Mutations in an antibody Fv designed against a bacterial HNH endonuclease

The target is a bacterial HNH endonuclease, possibly a single domain of the full protein. The site comprises helical residues Q6, R7, R8, W10, R11 and R12, together with loop residues D14, G15, R16, Q24, A25 and A30.

Target sequence: MEAALQRRVWRRADGRCEYCHLPQAGSQAAFEIDHIVARHHHGRTVPGNLALSCAVCNGYKGPNLTGRDPRSGKITPLFHPRRHKWSYHFRYEGGTRIGRTVIGRTTVGVLRINHP

Starting Fv: VH: EVQLVQSGAEVKKPGASVKVSCKASGYTIQYDFSYWVRQAPGQGLEWIGEIFPVLNSINFNEKFKSRATLTVDTSTSTAYLELSSLRSEDTAVYYCARTDAKSYWGQGTLVTVSS VL: DIQMTQSPSSLSASVGDRVTITCKASQNVDDDVAWFQQKPGKAPKGLIYSATTLQSGVPSRFSGSGSGTDFTLTISSLQPEDFATYYCQQQLSVPETFGQGTKVEIK

Folding the sequences together gives this model.
Amino acid sequence: MEAALQRRVWRRADGRCEYCHLPQAGSQAAFEIDHIVARHHHGRTVPGNLALSCAVCNGYKGPNLTGRDPRSGKITPLFHPRRHKWSYHFRYEGGTRIGRTVIGRTTVGVLRINHP
Amino acid sequence: EVQLVQSGAEVKKPGASVKVSCKASGYTIQYDFSYWVRQAPGQGLEWIGEIFPVLNSINFNEKFKSRATLTVDTSTSTAYLELSSLRSEDTAVYYCARTDAKSYWGQGTLVTVSS
Amino acid sequence: DIQMTQSPSSLSASVGDRVTITCKASQNVDDDVAWFQQKPGKAPKGLIYSATTLQSGVPSRFSGSGSGTDFTLTISSLQPEDFATYYCQQQLSVPETFGQGTKVEIK
């Protein structure tokens, strides 16, 4: 991955995980650049398919693009950092991230965003 | 708490060099951009350059590239800007800043260049 | 280098007014635009990043809009503490250029 593209992804993320909004400053390890659509699913290495991710979100997301909404049981797309607005799908309650929509709830569940 | 504390004001003659320090506390400096901005009296903000240890990268505004040096000492959590061949138009307040969810800035360092 | 042109350079307004400040990029910067507030003798304070996202702790009367080349900062109901100078900045590519600033003064 070209240095300019890596810089763009890191700088655009403004110091946080783009899935759960965990600050990089609160972590002992560097976050990782995630392909939103995994490469083995033919995801391209372009700004529109890249996000900065903490290790937890990256690990639990894996190659998944969907999950099951815990409330309705419906198969639902995961939050997409390039296409969706975080504040539309999530809110804070203290330090807890609450899913506001089917996408938000599904993403919190699949990525285990609130697990210790 | 994240804090950026800069070194004190400096008075320099044309042709000299200045080295401004920016000590970070409350976070790990090696995982973030350290960037420098200056503001001449009565003027707007001017981006000087950045250092990002994760990528081993340093980038400059072309205006400063031949005269500026950026370093980070991770053992002391301190970033440095050195600007050489000073001119009167380099008189400004120099800020260090870093990226974060809240965008942290140092208090500023006044550098006065006068003959 | 990407040029950021703010308009207006200054404005006079009263408490309670709706204030709109615009910023135009010389080329596409996607949504990689931030807005800052600066009071005299102080370091800048971040208000908005990614064109539309409010920084934590910033009052909801501040909002940002736009993408590509045209961006707007809006203060829906100006308060006494909002009299300051405002800057946009593109964060897409180095150098991360600032607009020239917009001074908001009391009428």

Numbering is sequential along each chain. Binder residues are marked VH or VL, and unmarked residues belong to the target. All structures and outcomes are computed predictions, untested by experiment. Each mutant is made from and compared with the baseline, the best design up to that point.

The VL Y49→F, VL V94→I mutant, modelled with the target, appears to be a weaker binder. In the baseline, framework residue VL Y49 lies against D14 and R16 and hydrogen-bonds to R16, while VL V94 in CDR-L3 touches R7. The mutant cannot be placed reliably, so either the missing hydroxyl or the larger aliphatic group could be responsible.

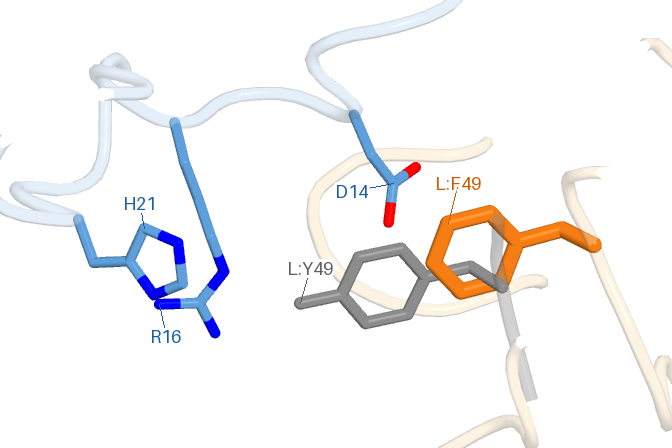
VL Y49→F near target D14, R16 and H21, with the old side chain gray, the new one orange and target residues blue. Here and below, any dashes link polar atoms that lie close in one sampled model; the text goes by what most predictions agree on, which may be fewer bonds.

After VH T99→P and VL D32→N, the binder shows a predicted loss in affinity. VH T99 in CDR-H3 only grazes R11 and D14, whereas the proline rests against R11. VL D32 in CDR-L1 lies at the fringe of R8 and R12, and the asparagine makes no lasting contact. The pose shifts, forming a VH D100 salt bridge with R11 but breaking the backbone hydrogen bond between VH A101 and D14. The two mutations' effects cannot be separated.

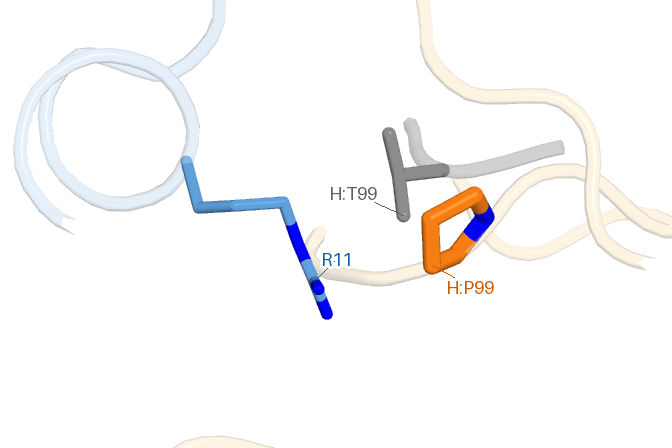
VH T99→P beside target R11, with the old binder superposed on the new pose.

After VL D30→Q, the computed affinity is much lower. This CDR-L1 aspartate forms a salt bridge with R8, which neutral glutamine cannot reproduce. No dependable pose emerges, but the charge pair is probably important.

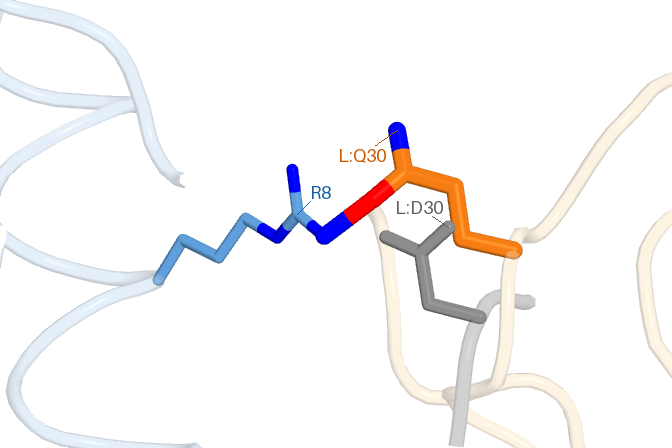
VL D30→Q beside target R8.

The VH Y31→F, VH F33→W mutant is expected to bind far less tightly. In CDR-H1, VH Y31 contacts Q24 and A30 and hydrogen-bonds to the Q28 backbone, while VH F33 sits against R7, W10 and R11. The mutant's placement is uncertain. Loss of the hydroxyl, crowding by the indole, or both could explain the result.

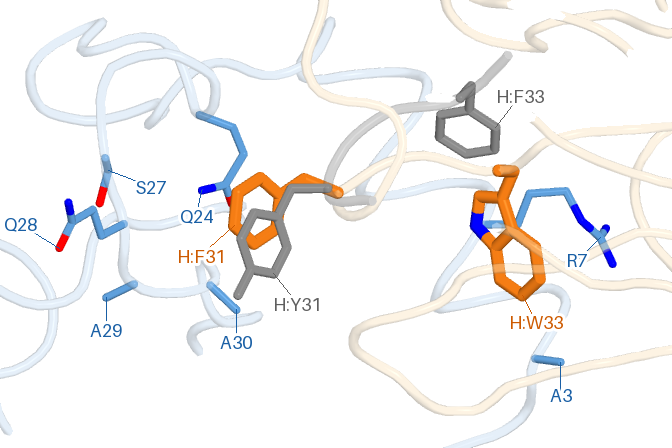
VH Y31→F and VH F33→W, with target residues including R7, Q24, Q28 and A30.

Following VL D32→V, the Fv is predicted to bind much more weakly. The aspartate's marginal contacts with R8 and R12 do not account for so large a drop, and the mutant has no reliable pose. Both replacements tried here remove a negative charge, which may matter near these arginines even without close contact.

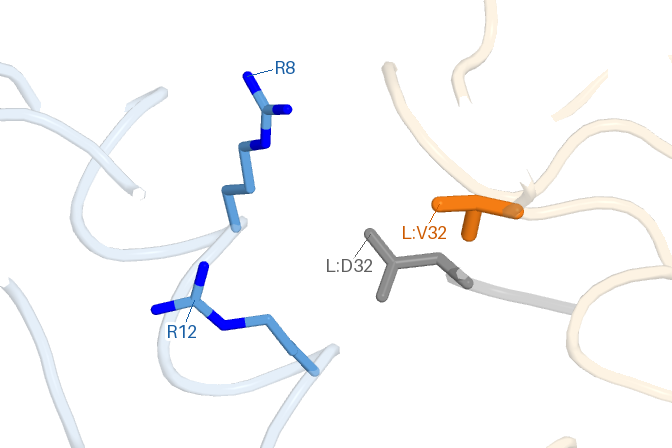
VL D32→V near target R8 and R12.

With VH E50→Y applied, predicted binding is sharply reduced. The CDR-H2 glutamate forms a salt bridge with R7. Tyrosine removes the charge and adds bulk, either of which may be at fault, although the complex is too uncertain to show new contacts.

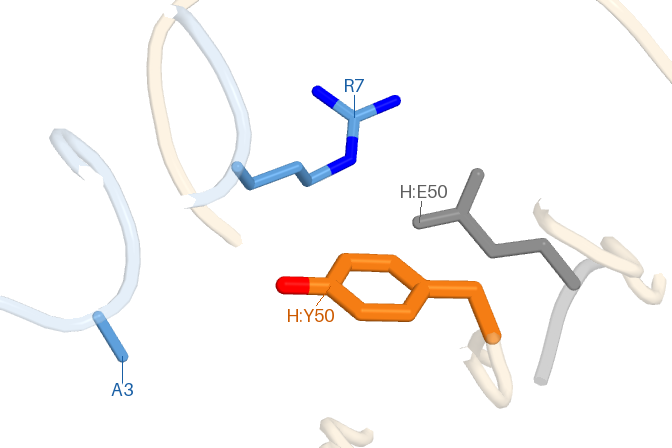
VH E50→Y near target A3 and R7.

The VH T99→Q mutant is modelled as a far weaker binder, with no trustworthy pose. The threonine's faint contacts with R11 and D14 offer little explanation. Given that the proline-containing mutant also fares worse, threonine may help to shape CDR-H3.

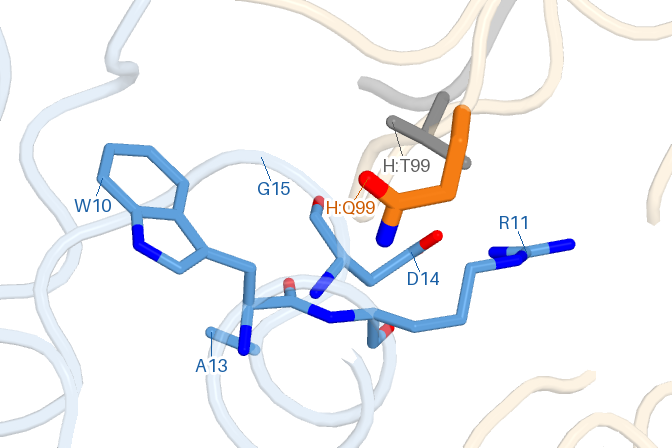
VH T99→Q superposed on the earlier pose, with target W10, R11, A13, D14 and G15.

After VH A101→R, the binder shows a predicted gain in affinity. The CDR-H3 alanine holds D14 only through a backbone hydrogen bond. Arginine still bonds through its backbone, and also lies along D14 and forms a salt bridge with it. Pairing with this acidic residue plausibly outweighs the nearby like charge of R16 and the loss of VL Y49's contacts with R16. This mutant becomes the baseline.

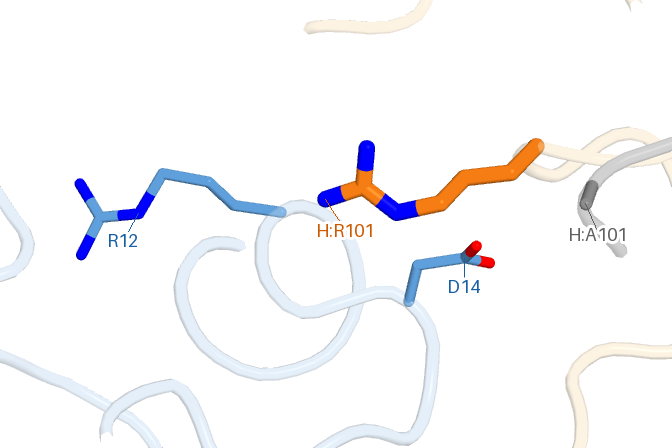
VH A101→R near target R12 and D14, with the old binder superposed on the new pose.

After VH D32→Y and VH V54→F, the computed affinity is higher. VH D32 in CDR-H1 has no persistent contact, but the tyrosine covers D14 and G15. VH V54 in CDR-H2 touches only W10, whereas phenylalanine also reaches Q24 and A30. Salt bridges appear between VH R98 and D14 and between VL D32 and R8. Broader aromatic coverage probably helps, though neither mutation is tested alone. Both are carried forward.

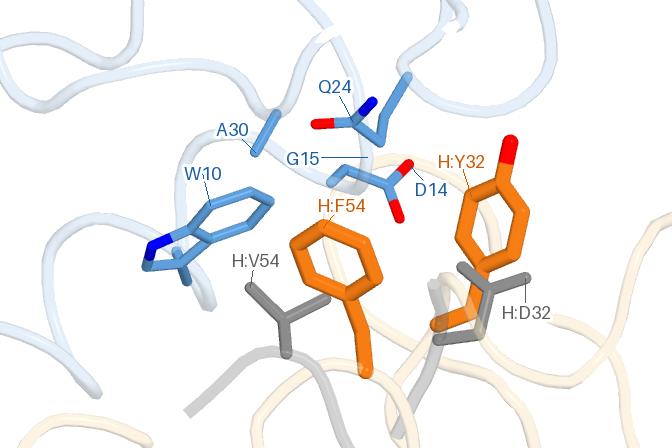
VH D32→Y and VH V54→F, with target W10, D14, G15, Q24 and A30.

The VH D100→N mutant should, by prediction, bind more tightly. The CDR-H3 aspartate forms a salt bridge with R11 but also presses against acidic D14. Asparagine keeps the D14 contact and trades the bridge for a hydrogen bond to the R11 backbone. Relief of repulsion with D14 may be worth more than the bridge, particularly as VL E96 already pairs with R11. The mutation joins the baseline.

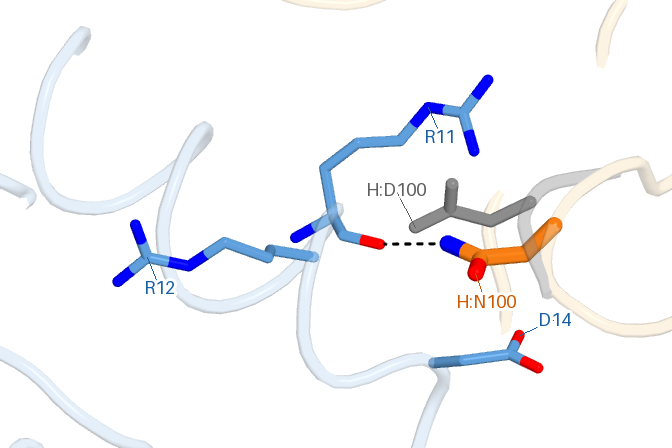
VH D100→N beside target R11, R12 and D14.

Following VH E50→W and VH R98→Y, the Fv is expected to bind far less tightly. Tryptophan lies against R7 in place of the glutamate's salt bridge. VH R98 in CDR-H3 only brushes D14 in this baseline, and the tyrosine hydrogen-bonds to it. The contacts of VH F33 with W10 and VH F54 with Q24 are lost. Neither mutation is isolated, but the earlier VH E50→Y result suggests that exchanging this acid for a ring is costly.

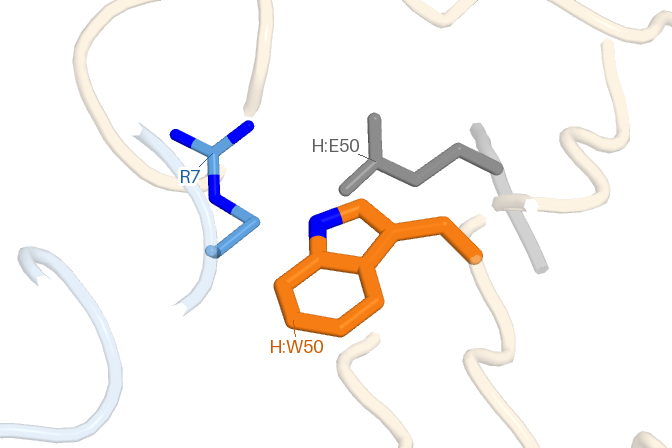
VH E50→W beside target R7.

With VH Y35→H applied, predicted binding is roughly maintained, and the baseline stays. Like the CDR-H1 tyrosine, histidine touches R11 and hydrogen-bonds to it, so one polar ring seems able to stand in for the other.

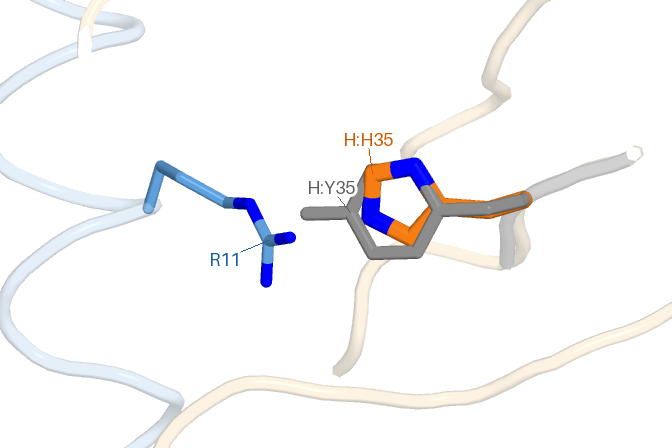
VH Y35→H beside target R11.

The VH Y35→Q mutant, modelled with the target, seems little different as a binder and is not adopted. Glutamine scarcely reaches R11, so the tyrosine's ring and hydrogen bond appear dispensable. As with histidine, VH T99 gains a hydrogen bond to R11 while VH N100 loses one, suggesting that neighbouring residues readjust.

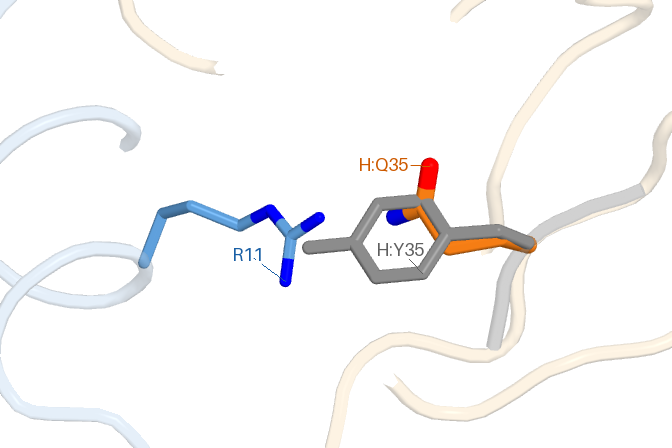
VH Y35→Q beside target R11.

After VH K102→E, the binder shows a predicted drop in affinity. The CDR-H3 lysine makes only glancing contact with D14, as does the glutamate with D14 and R16. However, VH R101 loses its salt bridge with D14, and VH F54 leaves Q24. A negative charge here may repel D14 or disturb the adjacent arginine.

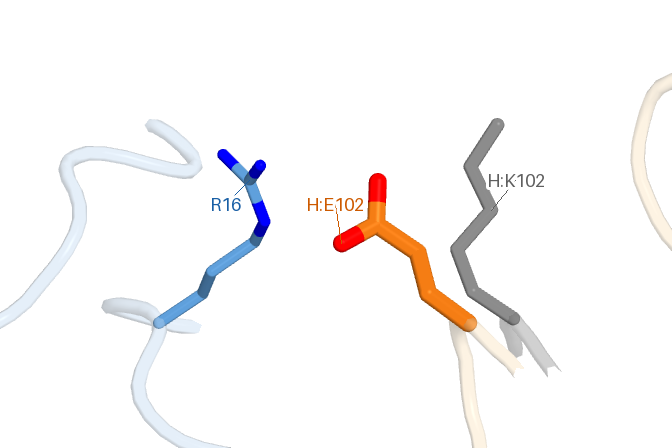
VH K102→E near target R16.

After VL E96→Y, the computed affinity is lower. This CDR-L3 glutamate forms salt bridges with both R7 and R11, whereas tyrosine only lies against R11 and hydrogen-bonds to it. VH E50 switches its bridge from R7 to R11, probably leaving R7 short of an acidic partner.

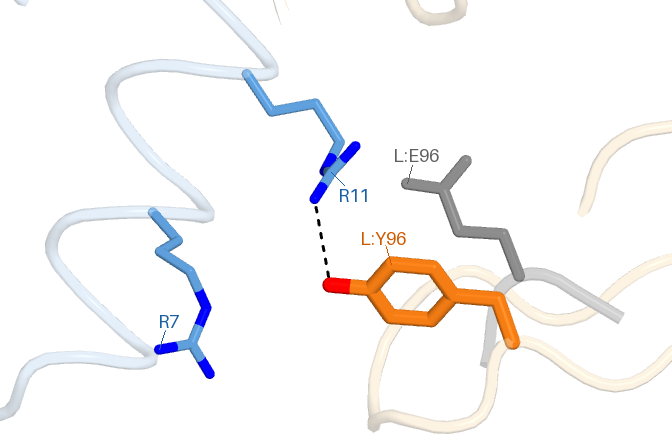
VL E96→Y beside target R7 and R11.

The best design overall carries VH D32→Y, VH V54→F, VH D100→N and VH A101→R. It has a confidently modelled interface and is predicted to bind far better than the starting Fv.

Final Fv: VH: EVQLVQSGAEVKKPGASVKVSCKASGYTIQYYFSYWVRQAPGQGLEWIGEIFPFLNSINFNEKFKSRATLTVDTSTSTAYLELSSLRSEDTAVYYCARTNRKSYWGQGTLVTVSS VL: DIQMTQSPSSLSASVGDRVTITCKASQNVDDDVAWFQQKPGKAPKGLIYSATTLQSGVPSRFSGSGSGTDFTLTISSLQPEDFATYYCQQQLSVPETFGQGTKVEIK

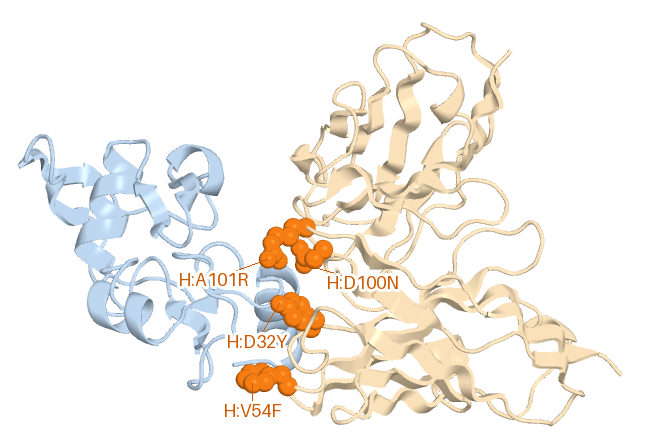
The final complex, with the target pale blue, the binder pale orange and side chains that differ from the start as orange spheres.

The predictions favor acids facing the helical arginines: VH E50 for R7, VL E96 for R7 and R11, and VL D30 and VL D32 for R8. Near D14 the preference reverses, toward arginine at VH 101, a neutral amide at VH 100 and lysine over glutamate at VH 102. Aromatic residues cover the rest, with VH F33, F52 and F54 around W10, VH Y31 and F54 at Q24, and VH Y32 over D14 and G15, although their individual contributions are unresolved. VH 35 tolerates tyrosine, histidine or glutamine. The models argue against replacing the acids that face R7 and R8, placing negative charge beside D14, or altering VH T99, whose modest contacts appear to understate its role.